# Editing a nanobody against a thioredoxin family protein

The target is a thioredoxin family protein from Bacillaceae.

Target sequence: MTEWMYFYTPMCGTCKLAERFIDLAEHLPGAGQVMRRDINEYSELAQKWQITSVPCLIRIAENKPVDRIYAFHDVPHVYQFLKNSR

Starting nanobody, numbered sequentially rather than by an antibody scheme: QVQLQESGGGLVQAGDSLRLSCAASGRTSSISAMGWFRQAPGKEREFVAASDYETRYADSVKGRFTISRNNAKNTVYLQMNSLKPEDTAVYYCVALDYTPTRDGGNRITGIYWGQGTQVTVSS

Predicted structure:
């Protein structure tokens, strides 16, 4: 089962822009749904997966991180990341 | 490494204004963002406003609150207008230290919280 998580902080302006791209991409056909995680509330998980930078969109398969992006270029870029299931 | 001192809280009536200040001291040259969170009794701490390269606000305060920053004094302000009883909370100043990375992210190297200042809005 493939899952997506988005790690962020509300203090970070680039995180708001990245979330906007995620919001839009989630409405496109075949896109996975993204769980939002404030990194300060999920610090143990962030440490386990070595997420020290935000924004971070991460793909998880079988409870393990398998890919991640930190740069959010545009909606198509995020959409392609959300389509990589299975 | 960074200390934050809030001031300006108090007891006011609905419709009044208050201005909060937060001065940073210590290793302040690395501070990337400053902002405010608040916590009402029995509720979780919530985001209010932040300033880094732009300003951001929680929906509940947009149009009423204005964040501003004097970088020369390492001070952030929160102008709170048209206060409502629902705005009653302890207001915490927050400073965030982060560094852009080559891959597009921002590495968080420090998060600093003030002690909080009480704002009480009576009806």
């Amino acid at each position: 089962m493939t899952e997506w998580m988005y790690f962020y902080t509300p203090m970070c302006g680039t995180c708001k822009l990245a979330e906007r791209f995620i919001d839009l991409a989630e409405h496109l056909p075949g896109a996975g749904q993204v769980m939002r995680r404030d990194i300060n509330e999920y610090s143990e998980l962030a440490q386990k997966w070595q997420i020290t930078s935000v924004p971070c969109l991460i793909r998880i398969a079988e409870n393990k991180p398998v890919d991640r992006i930190y740069a959010f270029h545009d909606v198509p870029h995020v959409y392609q990341f959300l389509k990589n299931s299975r | 490494q960074v200390q934050l001192q809030e001031s300006g809280g108090g007891l006011v009536q609905a419709g009044d204004s208050l201005r909060l200040s937060c001065a940073a001291s210590g290793r302040t040259s690395s501070i990337s963002a400053m902002g405010w969170f608040r916590q009402a009794p029995g509720k979780e701490r919530e985001f209010v406003a932040a300033s880094d390269y732009e300003t951001r606000y929680a929906d509940s305060v947009k149009g009423r609150f204005t964040i501003s920053r004097n970088n020369a004094k390492n001070t952030v302000y929160l102008q709170m207008n048209s206060l409502k009883p629902e705005d009653t909370a302890v207001y915490y100043c927050v400073a965030l230290d982060y560094t852009p990375t080559r891959d597009g992210g921002n590495r968080i190297t420090g998060i600093y919280w003030g002690q909080g200042t009480q704002v009480t809005v009576s009806s």

All structures and binding outcomes here are computed predictions, with nothing measured.

## 1. What does changing Arg107 to Gln do?

The starting nanobody is our first template, the design to edit and compare against. Its Arg107, in CDR3, only brushes target Thr52 and Ser53. The Gln candidate scores about level, so the template stays. Gln grazes the same residues, suggesting that the charge matters little here.

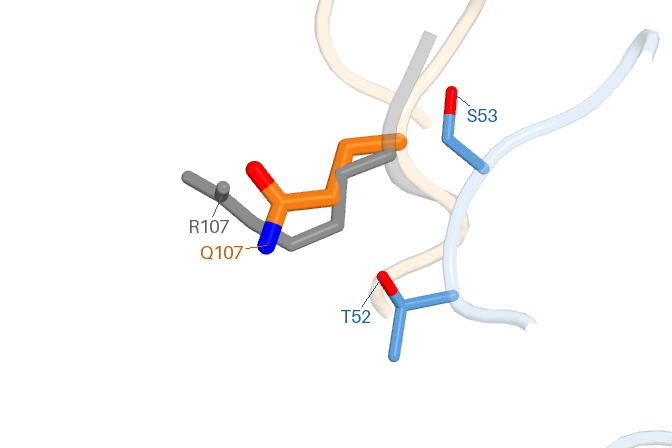
Arg107 to Gln near target Thr52 and Ser53, with the old side chain gray, the new one orange and target residues blue. Here and below, any dashes link polar atoms that lie close in one sampled model; the text goes by what most predictions agree on, which may be fewer bonds.

## 2. How does Arg56 to Met fare?

In CDR2, Arg56 hydrogen-bonds to the backbone of target Pro10 and Met11 and rests against Gly13 and Lys16. With Met, the modelled interface improves, and this candidate becomes the template.

Met56 lies along target Met11, Cys12, Gly13 and Lys16, while the backbone of binder Thr55 gains a hydrogen bond to Lys16. A flexible, nonpolar chain may fit this stretch well enough to outweigh the lost arginine bonds.

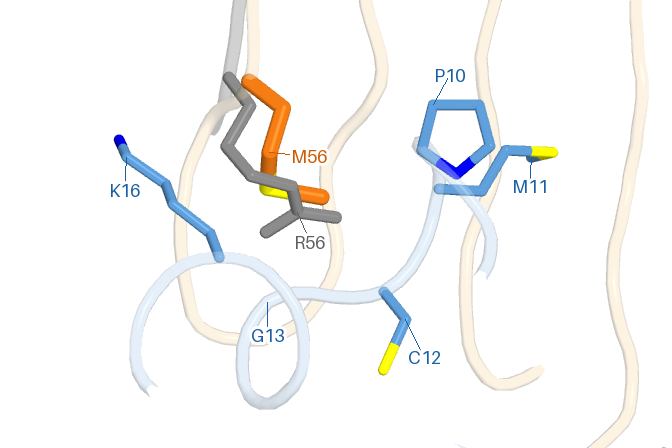
Arg56 to Met beside target Pro10, Met11, Cys12, Gly13 and Lys16.

## 3. What happens when Gly35 becomes Leu?

Gly35, in CDR1, makes glancing contact with target Met11. The Leu candidate scores far below the template and is dropped. It cannot be placed reliably on the target, so its contacts are unknown, but the added bulk may crowd Met11.

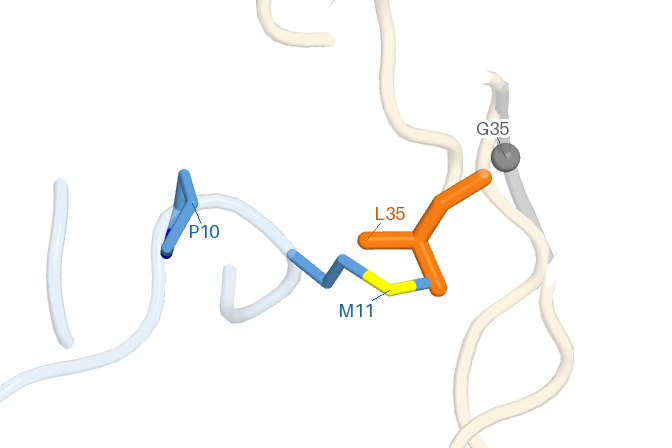
Gly35 to Leu, laid onto the template's pose near target Pro10 and Met11.

## 4. What comes of Asn106 to Val?

Asn106, in CDR3, hydrogen-bonds to target Thr14 and the backbone of Val54, and also pairs with Val54 backbone to backbone. With Val, predicted affinity rises, and the edit is carried forward.

Val106 keeps the backbone pairing and settles against target Cys12, which plausibly suits a compact nonpolar neighbor. Framework Phe37 gains contact with target Asp38, Asn40 and Glu41, although CDR2 loses its hydrogen bonds to Gly13 and Lys16.

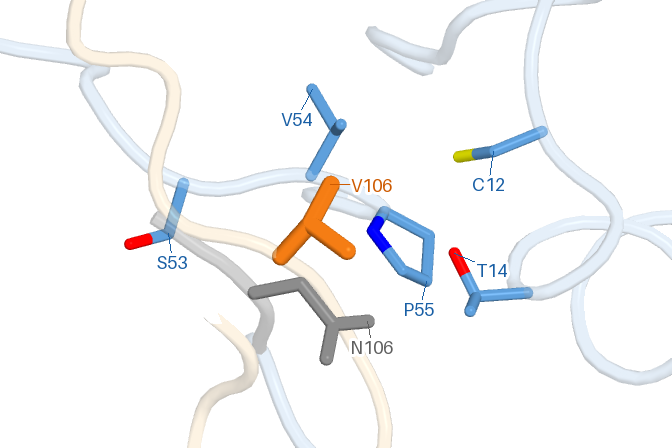
Asn106 to Val among target Cys12, Thr14, Ser53, Val54 and Pro55.

## 5. How do Leu96 to Tyr and Ile108 to Leu work together?

Both positions are in CDR3. Leu96 touches target Met11, while Ile108 contacts target Ile39 and Val54 and shares a backbone hydrogen bond with Thr52. The pair is predicted to destabilize the complex severely, and neither edit is kept.

No trustworthy arrangement emerges. The tyrosine ring could be too large, or leucine's branching could fit poorly, but the effects cannot be separated.

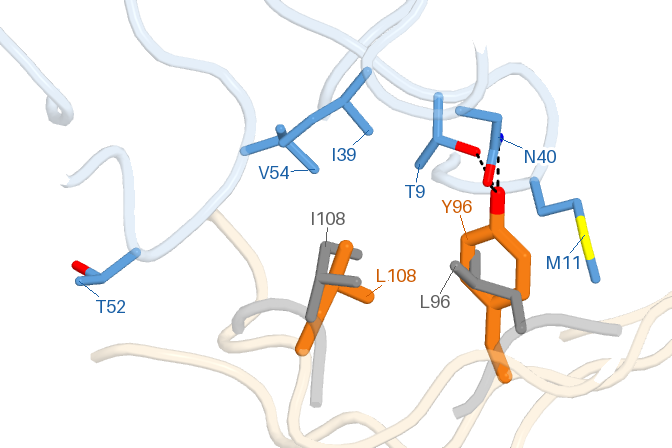
Leu96 to Tyr and Ile108 to Leu, with target Thr9, Met11, Ile39, Asn40, Thr52 and Val54.

## 6. What about Leu96 to Gln?

This edit puts an amide where the binder's leucine meets target Met11. The modelled interaction gets much weaker, so the template keeps Leu.

Gln96 still touches Met11 and adds a hydrogen bond to target Thr9. However, binder Ile108 loses its backbone bond to target Thr52, and binder Phe37 loses contact with Glu41. In this setting, the new bond may not repay those losses.

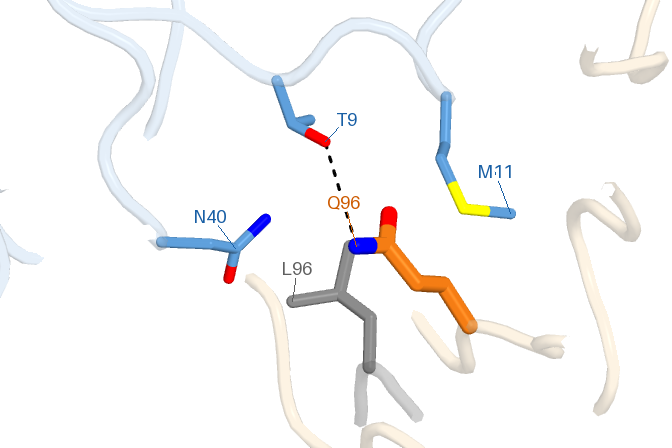
Leu96 to Gln near target Thr9, Met11 and Asn40.

## 7. What follows from Asp52 to Gly?

In the template, CDR2's Asp52 only skims target Met11 and Cys12. Removing its side chain leaves predicted affinity about the same, and Asp stays. Gly52 has no lasting target contact, and binder Met56 trades contact with Met11 for Gly13. The aspartate seems to contribute little in this template.

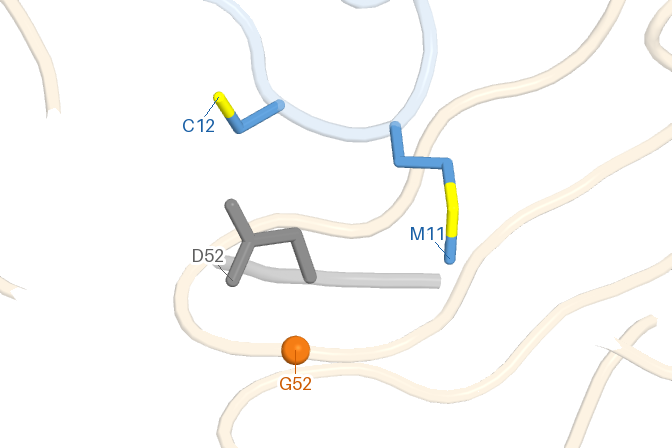
Asp52 to Gly beside target Met11 and Cys12.

## 8. How does the complex respond to Ala33 to Asp?

Ala33, in CDR1, lightly contacts target Met11. The Asp candidate scores far below the template and is set aside. Its placement is too uncertain to read contacts from, but burying a charge beside a nonpolar methionine would probably be costly.

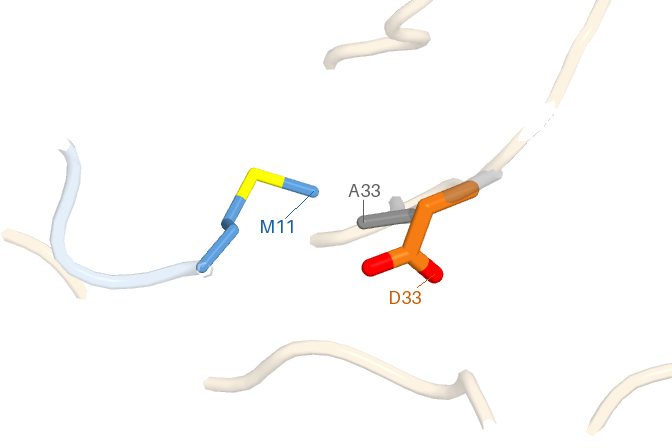
Ala33 to Asp next to target Met11.

## 9. What if Tyr53 to Gly accompanies Leu96 to Gln?

Tyr53, in CDR2, has no persistent target contact in the template, while Leu96 rests on target Met11. Together, the edits are predicted to stabilize the complex, and both enter the template.

Gln96 keeps the Met11 contact and hydrogen-bonds to target Thr9 and Asn40. Gly53 makes no consistent contact itself, but its neighbors engage target Gly13: Asp52 bonds to its backbone, and Glu54 and Met56 lie against it. Binder Phe37 lets go of target Asp38, Asn40 and Glu41.

Gln96 alone scores poorly in candidate 6, so Gly53 makes the difference between the two, perhaps by letting CDR2 settle closer. Whether Gly53 would help without Gln96 is untested.

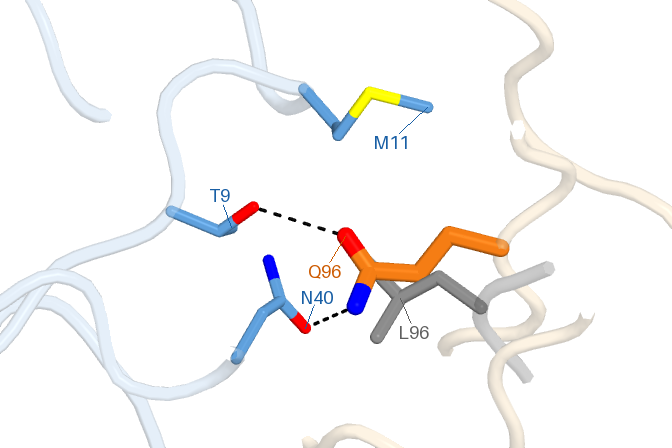
Leu96 to Gln in the paired candidate, with target Thr9, Met11 and Asn40.

## 10. Where does Asp103 to Val lead?

Asp103, in CDR3, leans on target Tyr70 and Ala71. The Val candidate scores much like the template and is not adopted. Val touches the same pair, so this contact apparently needs no charge. Added framework contacts with target Asp38, Asn40 and Glu41 bring no clear benefit.

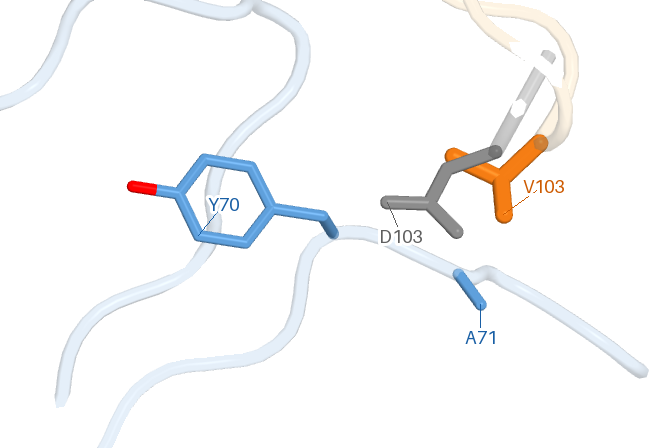
Asp103 to Val against target Tyr70 and Ala71.

## 11. What is the effect of Asp52 to Glu?

Binder Asp52 now hydrogen-bonds to the backbone of target Gly13. With Glu, the modelled interface deteriorates sharply, so Asp remains.

Glu52 merely grazes target Met11, Cys12 and Gly13. The hydrogen bond disappears, binder Glu54 and Met56 lose Gly13, and binder Tyr98 loses Cys12. Since the charge is unchanged, the extra length is the likely problem.

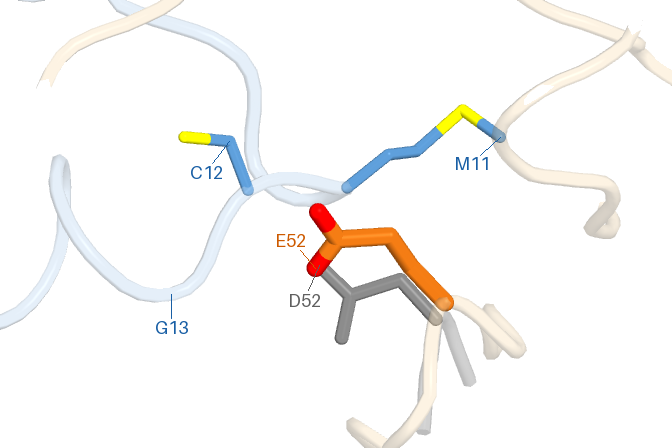
Asp52 to Glu near target Met11, Cys12 and Gly13.

## 12. How does Tyr98 to Ile turn out?

Tyr98, in CDR3, sits against target Cys12. With Ile, predicted affinity falls steeply, and the edit is discarded. Ile98 holds no stable target contact, and binder Glu54 slips off target Gly13. Isoleucine branches close to the backbone and may lack the shape to reach Cys12.

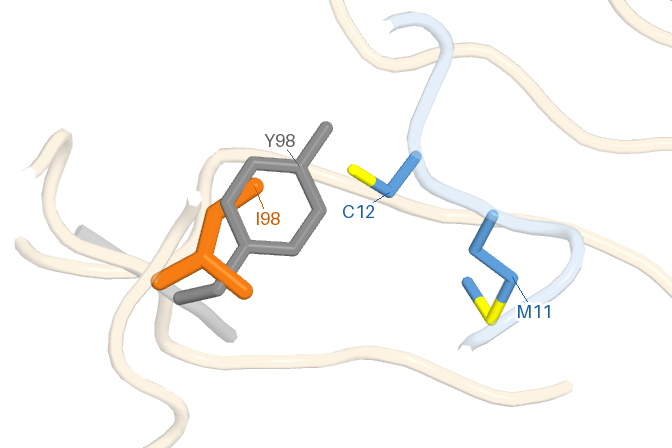
Tyr98 to Ile beside target Met11 and Cys12.

## 13. What does Gly35 to Tyr bring?

This edit adds an aromatic ring where the binder's glycine scarcely meets target Met11. The modelled interaction gets far weaker, and Gly is retained.

Tyr35 hydrogen-bonds to target Thr9 and contacts Pro10 and Met11. Yet the binder loses Ala33's contact with Met11, Arg45's salt bridge to Glu41 and Asp52's bond to Gly13. The ring appears to make its own contacts by displacing others.

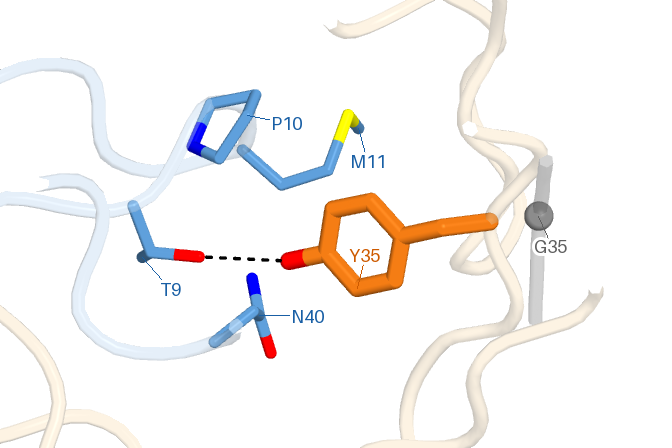
Gly35 to Tyr, with the old binder laid onto the new pose near target Thr9, Pro10, Met11 and Asn40.

## 14. What happens with Ile111 to Thr?

Ile111, in CDR3, presses against target Asn40. The Thr candidate scores above the template and replaces it.

Thr111 only brushes Asn40, while binder Phe37 gains contact with that residue. Binder Arg45 now nestles against target Glu41, and Val106 reaches target Cys15. A smaller, more polar side chain may suit this polar edge and let the framework approach.

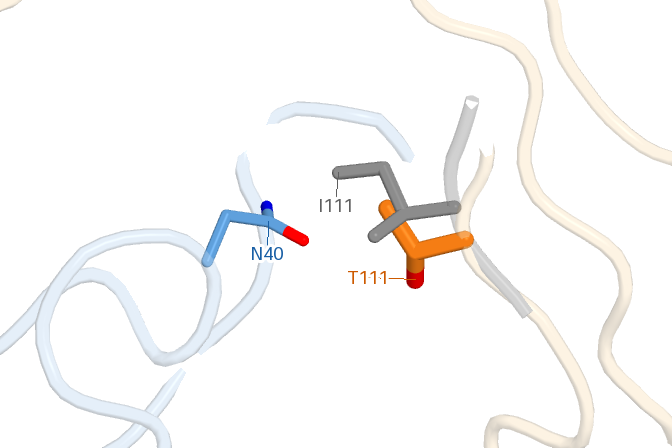
Ile111 to Thr next to target Asn40.

## 15. How does Asp103 to Gln compare?

Binder Asp103 still rests on target Tyr70 and Ala71. With Gln, the modelled interaction is essentially unchanged, and the template stands. Gln keeps both contacts, as Val does, which suggests a tolerant position.

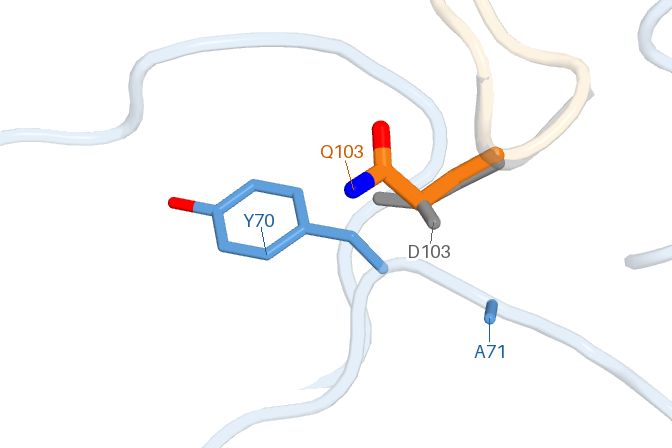
Asp103 to Gln against target Tyr70 and Ala71.

## 16. What results from Thr55 to Asp?

Thr55, in CDR2, has no regular target contact in this template. Predicted affinity holds roughly steady with Asp, and Thr stays. Asp55 also fails to engage the target, so its charge probably faces solvent.

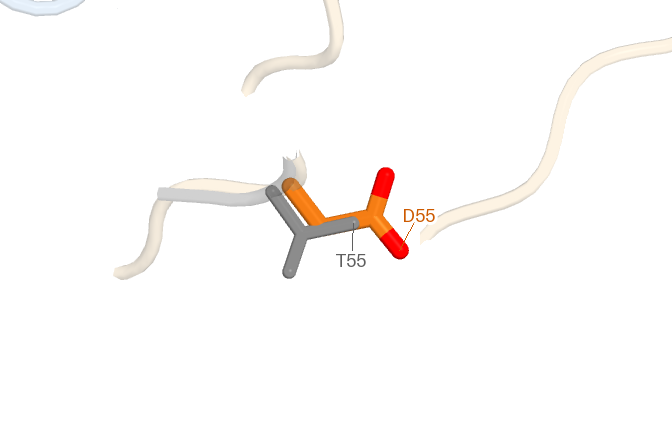
Thr55 to Asp, with no target residue close enough to draw.

## 17. What does Tyr98 to Leu do?

This edit replaces the binder's ring against target Cys12 with an aliphatic chain. The candidate scores about even with the template, which keeps Tyr. Leu98 preserves the Cys12 contact that Ile loses, so reach and shape seem to matter more than aromaticity.

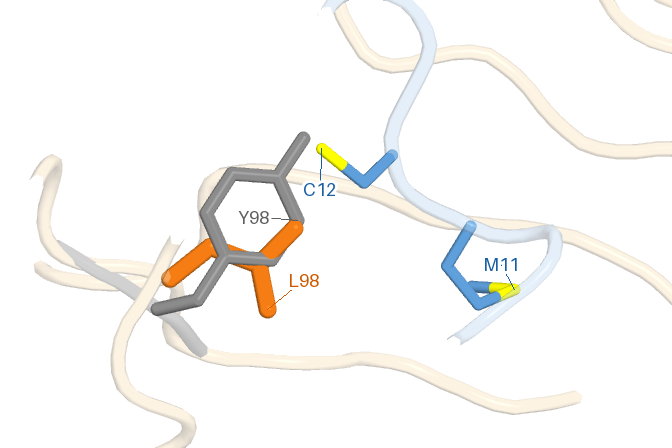
Tyr98 to Leu beside target Met11 and Cys12.

## What does this target want from a binder?

The best design is candidate 14, carrying Tyr53 to Gly, Arg56 to Met, Leu96 to Gln, Asn106 to Val and Ile111 to Thr. It scores far above the starting nanobody, and its interface is predicted with confidence.

Final sequence: QVQLQESGGGLVQAGDSLRLSCAASGRTSSISAMGWFRQAPGKEREFVAASDGETMYADSVKGRFTISRNNAKNTVYLQMNSLKPEDTAVYYCVAQDYTPTRDGGVRITGTYWGQGTQVTVSS

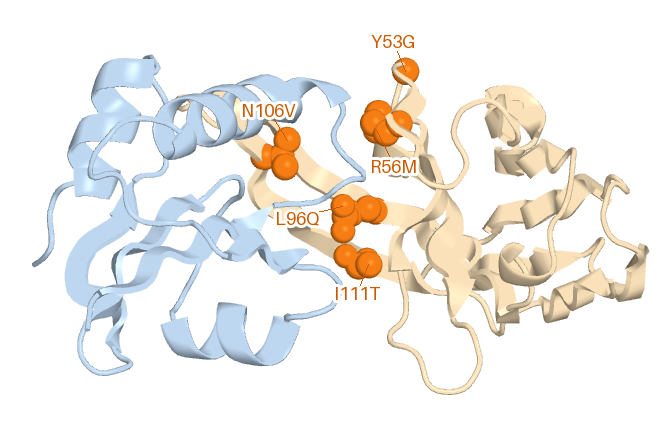
The final complex, with the target pale blue, the binder pale orange and side chains that differ from the start as orange spheres.

The predictions favor a snug, mostly nonpolar pocket for target Met11, lined by binder Ala33, Ala50, Met56, Val94 and Gln96, with Gly35 leaving room. Gln96 also bonds to target Thr9 and Asn40, but is favored only alongside Gly53.

Around target Cys12, they favor Met at binder position 56, Val at 106 and Tyr or Leu at 98. Val106 also pairs with the backbone of target Val54, and the short Asp52 bonds to that of Gly13. Near target Asn40 and Glu41, a small polar Thr111 is preferred, with framework Phe37 and Arg45 supplying close contacts and a salt bridge.

Binder positions 55, 103 and 107 tolerate the substitutions tried. The predictions argue against bulk at 35, a negative charge at 33, the longer Glu at 52, Ile at 98, and Tyr96 combined with Leu108.